User: Which surface does this nanobody cover on its target, a DUF4468 domain-containing protein from a Marinimicrobia bacterium?

Target: MRLIFILIFNSTVFLCAQGKWYLGNLKGVDELSIHIEIDSLQDKLWANRIMNYVELSLGQTKIRIDKEIPIPRLAVEIFIIDNNIDEVSSFMINYCLYNYALPDREYIKSVEDTLITKKFRIHKVYEKEILGQSTSASLHLDIEEAIIEHTSNFVEQWFRDNPFKQF

Starting nanobody: QVQLQESGGGLVQPGGSLRLSCAASGTIIELNDMGWYRQAPGKERELVASIYFTGRTLYAESVEGRFTISRDNVKNTLYLQMNSLKPEDTAMYYCRDDWTGSWGQGTQVTVSS

Predicted complex (target, then binder):
């Protein structure tokens, strides 16, 4: 869905630049670290496999994967909720890039304040939430497929935000 | 250089409580995954609790509901609140910065009547 702030005419036209994935949020992201968060220690080996899938998908870009930097950080936060009805689990995935950013409100205040650098914060500059349900047999595969798809969407937006980095 | 210094261990009776602290320097624990590990005599070192940089926590099954990991980002200090202690919790407890791989020197916790 695209948003436009002017809806007073004979058409509802949403400004496509107001959509999150069209806002240039990935411009200048030349390096990042990857971080996978899980609910259970039993999933550690699985998390390593997810890490590898994300790294492979990012290989389409010129982004350098740097395990030594804490920010920018691509975080894949996985939550699994088993219900009382056998063999069905709900899951949520937060697919996020954390980076340094200045919130718009803080920037406006800081233009009148010489200490603008004190207002920089770590912020989610890219965020997708995925909700789903799966059987126990397909749970890991369904989560993996969702993560691979959303990494592909991340890569597509990165290319749109960095059109001159392809050369 | 990362330095982690644990404190707060000691002798306590079953059912008692202790709070472990880990003062960190040379790293910013707010940006890192941090963890508490323990090693009983003759056993392998095992994870007790983790806190991800997001603040999300993870516990070993044997301590869930009794132990609470937390951090104070201003003091750059990691904590482990241990309640309802049992003799099987007796171990050397270690702080670890899971991002850098650095370990503290450990603090002894002994649960005995």
């Amino acid at each position: 869905m695209r948003l436009i702030f002017i809806l007073i005419f004979n058409s509802t036209v949403f400004l496509c630049a107001q959509g999150k994935w069209y806002l240039g949020n990935l411009k200048g992201v030349d390096e990042l670290s990857i971080h996978i968060e899980i609910d259970s220690l039993q999933d550690k080996l699985w998390a390593n496999r997810i890490m590898n899938y994300v790294e492979l998908s990012l290989g389409q870009t010129k982004i350098r994967i740097d395990k030594e930097i804490p920010i920018p950080r691509l975080a894949v936060e996985i939550f699994i909720i088993d219900n009382n009805i056998d063999e069905v689990s709900s899951f949520m995935i937060n697919y996020c890039l954390y980076n340094y950013a200045l919130p718009d409100r803080e920037y406006i205040k800081s233009v009148e304040d010489t200490l603008i650098t004190k207002k920089f914060r770590i912020h989610k500059v890219y965020e997708k939430e995925i909700l789903g349900q799966s059987t126990s047999a397909s749970l890991h595969l369904d989560i993996e497929e969702a993560i691979i798809e959303h990494t592909s969407n991340f890569v597509e937006q990165w290319f749109r935000d960095n059109p001159f980095k392809q050369f | 250089q990362v330095q982690l210094q644990e404190s707060g261990g000691g002798l306590v009776q079953p059912g008692g409580s202790l709070r472990l602290s880990c003062a960190a320097s040379g790293t910013i624990i707010e940006l890192n995954d941090m963890g508490w590990y323990r090693q009983a005599p003759g056993k392998e070192r095992e994870l007790v609790a983790s806190i991800y940089f997001t603040g999300r926590t993870l516990y070993a099954e044997s301590v869930e509901g009794r132990f609470t990991i937390s951090r104070d980002n201003v003091k750059n200090t990691l904590y482990l609140q241990m309640n309802s202690l049992k003799p099987e919790d007796t171990a050397m407890y270690y702080c670890r910065d899971d991002w850098t791989g650095s370990w503290g020197q450990g603090t002894q916790v002994t649960v005995s009547s």

Reply: It covers several strands and nearby loops, where the target's Glu37, Asp39 and Arg73 lie among nonpolar residues such as Leu41, Pro70 and Phe79. All structures and binding effects here are computed predictions, not laboratory measurements. Numbering runs sequentially along each chain, with no antibody scheme.

User: What happens with histidine in place of the binder's Arg56 and asparagine in place of Trp99?

Reply: Predicted binding deteriorates sharply, so the starting design remains the current lead. Arg56, in CDR2, forms salt bridges with the target's Glu37 and Asp39, while Trp99, in CDR3, rests against its Ser33, Ile69, Pro70 and Arg73. The mutant cannot be placed reliably, and neither substitution can be blamed alone.

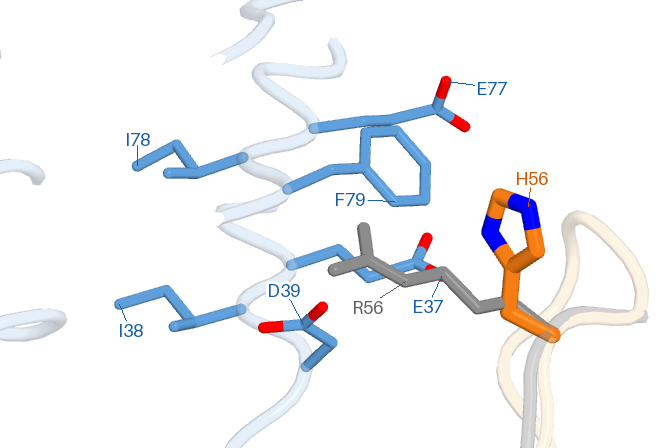
Histidine in place of Arg56 near the target's Glu37, Asp39 and Phe79, with the old side chain gray, the new one orange and target residues blue. Only one of the repeated predictions is pictured each time, with dashes for its possible hydrogen bonds; a bond that most other predictions lack is treated as absent in the text.

User: Are histidine in place of Asn32 and glutamine in place of Trp99 a help, a hindrance or neither?

Reply: A predicted help, and this mutant becomes the current lead. In CDR1, His32 meets the target's Pro70, where asparagine had no lasting contact. Gln99 trades aromatic packing for hydrogen bonds to the target's Arg73 and the backbone of Lys67 and Ile69, and lies against Glu68. The binder's Asp33 also gains a salt bridge to Arg73, while its Tyr52 and Phe53 leave the target's His35. Either substitution, or both, could be responsible.

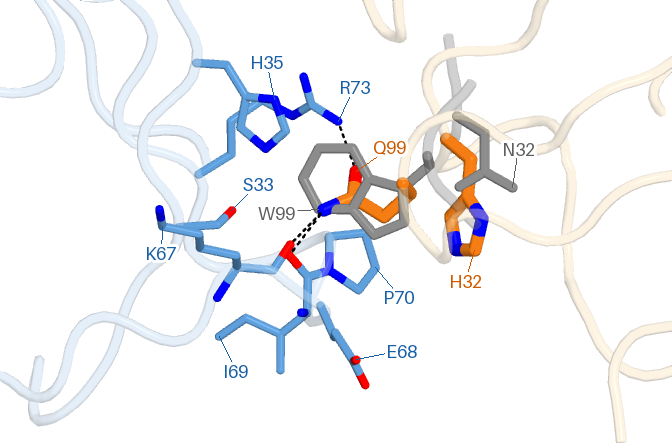
Glutamine in place of Trp99 and histidine in place of Asn32, with the target's Lys67, Ile69, Pro70 and Arg73.

User: What is expected of isoleucine in place of Arg56?

Reply: Binding is likely much impaired relative to the current lead. Isoleucine touches the target's Glu77 and Phe79 but cannot reproduce the salt bridges to Glu37 and Asp39 or the hydrogen bond to the Ile78 backbone. The binder's Tyr52 also loses its hydrogen bond to the target's Ile38 backbone. This acidic patch seems to need arginine's charge and reach.

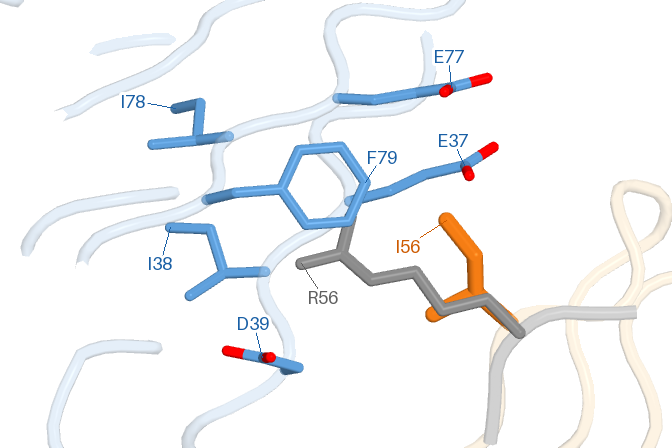
Isoleucine in place of Arg56, with the target's Glu37, Asp39, Glu77 and Phe79.

User: Is tyrosine in place of Asp33 good or bad news?

Reply: Bad news: modelled binding suffers greatly. Asp33, in CDR1, hydrogen-bonds to the target's His35 and pairs with its Arg73. No dependable binding arrangement emerges with tyrosine, perhaps because the ring is too large for this polar spot.

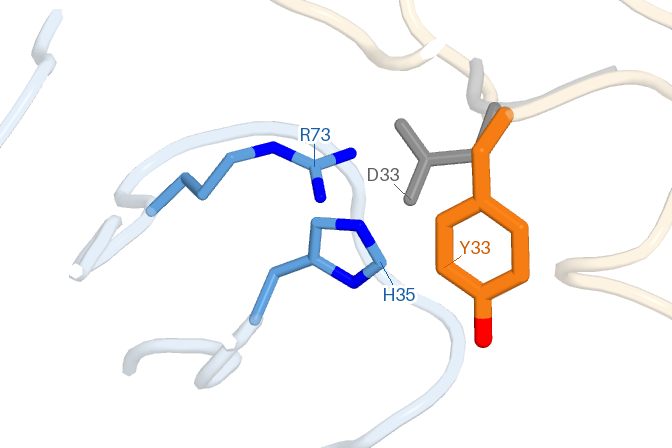
Tyrosine in place of Asp33, with the target's His35 and Arg73.

User: Would asparagine in place of Asp33 alter the binder's hold?

Reply: The predicted hold stays about the same, and the current lead keeps aspartate. Asparagine gives up the salt bridge but hydrogen-bonds to both His35 and Arg73 of the target. That suggests size and hydrogen bonding matter more here than negative charge.

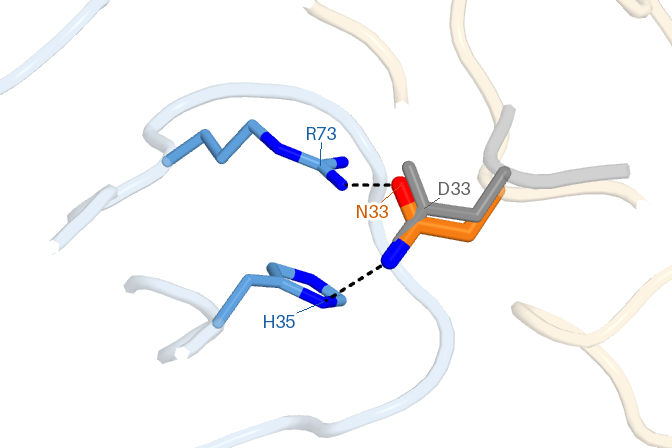
Asparagine in place of Asp33, with the target's His35 and Arg73.

User: What happens with tryptophan in place of Asp33?

Reply: Binding is expected to deteriorate severely. The mutant has no trustworthy placement, and the bulky indole plausibly cannot fit where aspartate meets the target's His35 and Arg73.

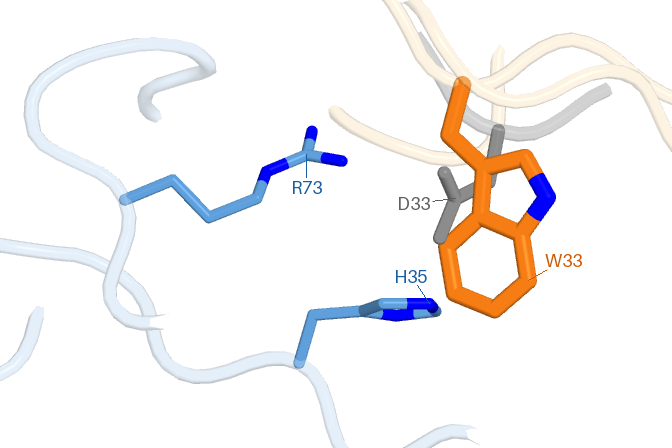
Tryptophan in place of Asp33, with the target's His35 and Arg73.

User: What is your verdict on leucine in place of Asp33 with valine in place of Tyr52?

Reply: A major hindrance, by prediction. Tyr52, in CDR2, lies against the target's Glu37 and hydrogen-bonds to its Ile38 backbone. Neither new side chain can supply the polar bonds of the old one, which may explain why no clear complex forms in the model. Their separate effects are unknown.

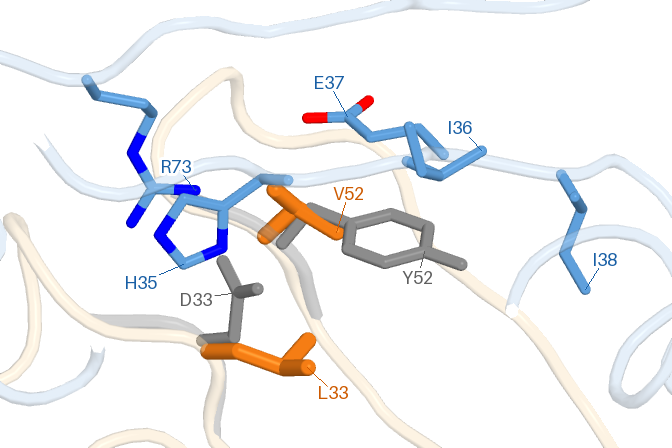
Leucine in place of Asp33 and valine in place of Tyr52, laid onto the earlier design's pose, with the target's His35, Glu37, Ile38 and Arg73.

User: How does methionine in place of Asp33 compare with the current lead?

Reply: Expected binding is far weaker, with no settled position on the target. Methionine is flexible but largely nonpolar, so it probably cannot replace aspartate's bonds to the target's His35 and Arg73.

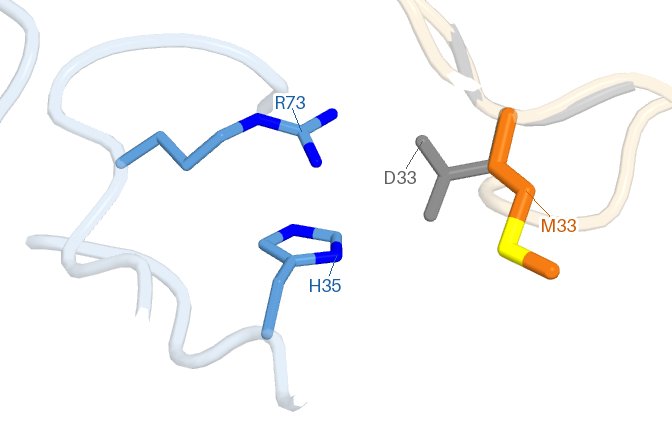
Methionine in place of Asp33, laid onto the earlier design's pose, with the target's His35 and Arg73.

User: What is the news on arginine in place of Asp33?

Reply: Predicted binding suffers badly. The mutant's placement is uncertain, but a long, positive side chain would plausibly crowd the site and repel the target's Arg73, which aspartate attracts.

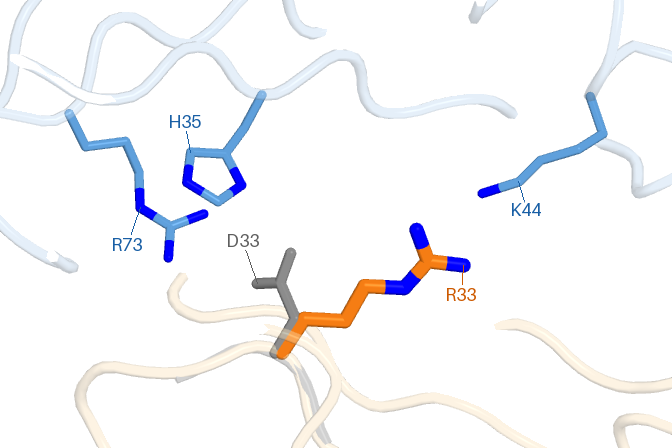
Arginine in place of Asp33, laid onto the earlier design's pose, with the target's His35, Lys44 and Arg73.

User: Would aspartate in place of Ile28 change the hold?

Reply: The hold is predicted to tighten, and Asp28 joins the current lead. Neither residue at this CDR1 position touches the target consistently, so direct contacts do not explain the gain. Elsewhere, the binder's Leu31 now meets the target's Ile122, and Gln99 settles against the target's Ile69, possibly through a shift in the loops.

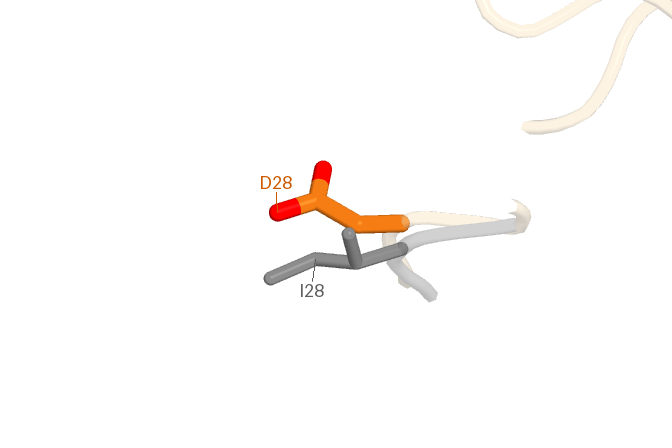
Aspartate in place of Ile28, with no target residue close enough to draw.

User: What happens with proline in place of Leu58?

Reply: Computed binding improves, and the current lead takes on Pro58. Leucine, in CDR2, spans the target's Ile38 through Leu41, whereas proline touches only Ser40 and Leu41. However, the binder's Tyr59 gains a backbone-to-backbone hydrogen bond with Leu41, and its Thr54 nestles against the target's Glu37. Proline's ring may hold the backbone in a shape suited to that new bond.

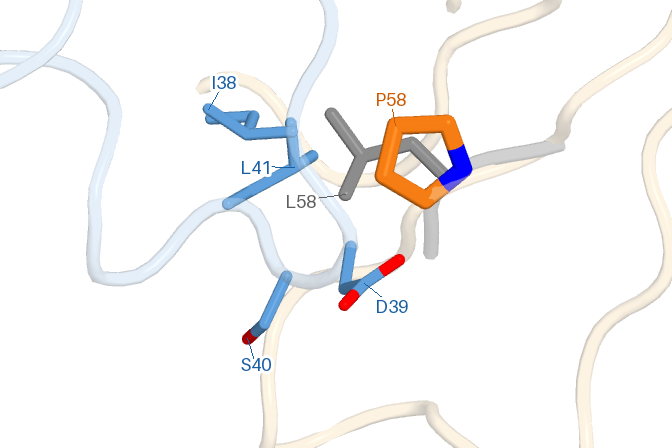
Proline in place of Leu58, with the target's Ile38, Asp39, Ser40 and Leu41.

User: Does alanine in place of Phe53 help or hinder?

Reply: Neither, really, in the prediction, so the current lead stands. Phe53, in CDR2, contacts the target's Ile71, Arg73, Tyr98 and Ile122, while alanine only grazes Arg73. The ring apparently contributes less than its contacts suggest.

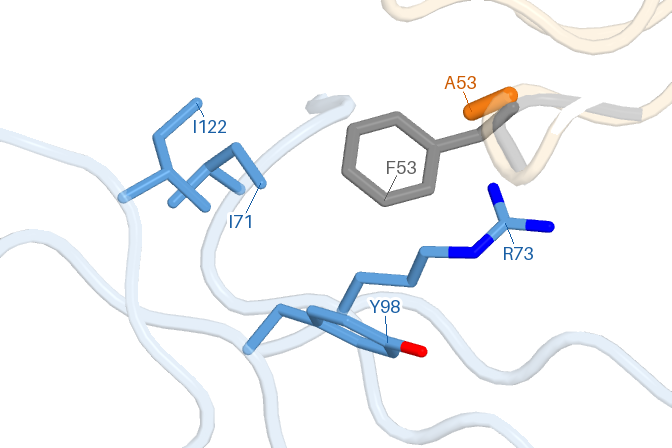
Alanine in place of Phe53, with the target's Ile71, Arg73, Tyr98 and Ile122.

User: What is the expected outcome of valine in place of Phe53?

Reply: Predicted binding is greatly impaired. Valine still touches the target's Ile71 and Arg73, and the binder's Thr54 reaches the target's Tyr98. But the binder loses Leu31's contact with Pro70, Tyr52's hydrogen bond to Ile38 and Arg56's salt bridge to Glu37. Since alanine is tolerated, the missing ring is an unlikely cause. Valine's branching next to the backbone may instead distort the loop.

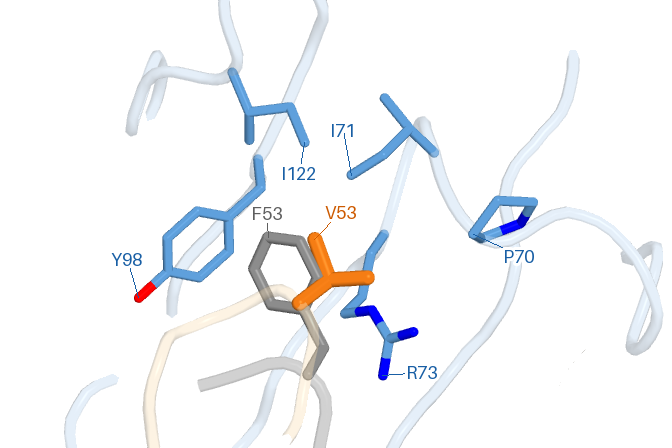
Valine in place of Phe53, with the target's Pro70, Ile71, Arg73 and Tyr98.

User: Is serine in place of Thr54, with lysine in place of Pro58, good or bad news?

Reply: Bad news: modelled binding falls steeply. Thr54, in CDR2, presses against and hydrogen-bonds to the target's Glu37, which serine merely brushes. Lys58 keeps contact with the target's Leu41 but not Ser40. The binder also loses the hydrogen bonds from Tyr52 and Tyr59, and Leu31 leaves the target's Ile122. The damage cannot be assigned to either substitution alone.

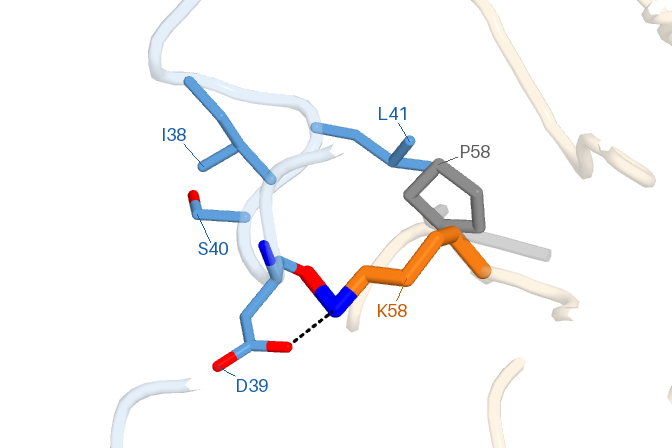
Lysine in place of Pro58, with the target's Ile38, Asp39, Ser40 and Leu41.

User: Would tyrosine in place of Phe53 affect the hold?

Reply: The computed hold stays about level, and phenylalanine is retained. Tyrosine lies against the target's Arg73 and Tyr98 but no longer Ile71 or Ile122, again suggesting those contacts are dispensable at this position.

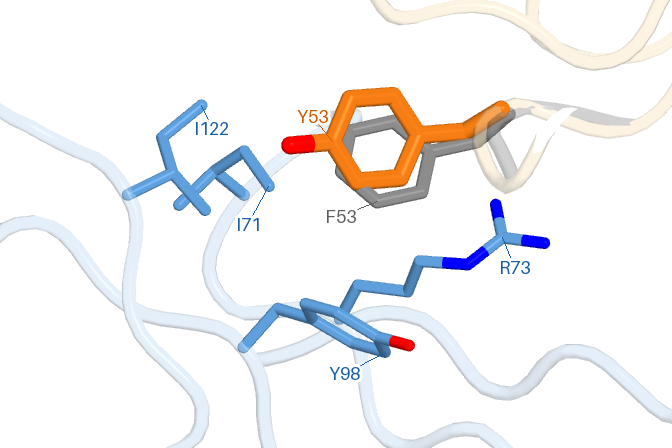
Tyrosine in place of Phe53, with the target's Ile71, Arg73, Tyr98 and Ile122.

User: Which design is best overall?

Reply: The one carrying Asp28, His32, Pro58 and Gln99. It is predicted to bind far better than the starting nanobody, and its interface is modelled with confidence.

Final sequence: QVQLQESGGGLVQPGGSLRLSCAASGTDIELHDMGWYRQAPGKERELVASIYFTGRTPYAESVEGRFTISRDNVKNTLYLQMNSLKPEDTAMYYCRDDQTGSWGQGTQVTVSS

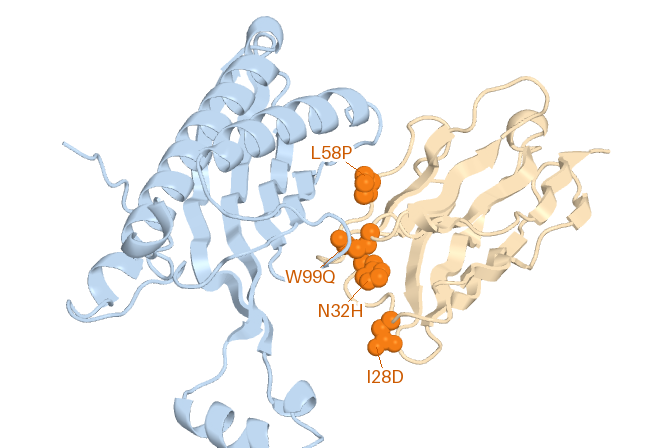
The whole final complex, with the target pale blue, the binder pale orange and side chains that differ from the start as orange spheres.

User: What does this target want from a binder?

Reply: The predictions favor arginine at binder position 56, facing the target's Glu37 and Asp39, with Tyr52 and Thr54 hydrogen-bonding nearby. At 33, they favor a short polar side chain, aspartate or asparagine, for the target's His35 and Arg73. Proline suits 58, beside the target's Leu41. His32 and Gln99 are favored as a pair along the target's Lys67 to Pro70 loop, and Asp28 seems to help indirectly. Position 53 accepts phenylalanine, tyrosine or alanine. The predictions argue against valine there, against bulky, nonpolar or positive side chains at 33, and against trading Arg56's salt bridges for nonpolar contact.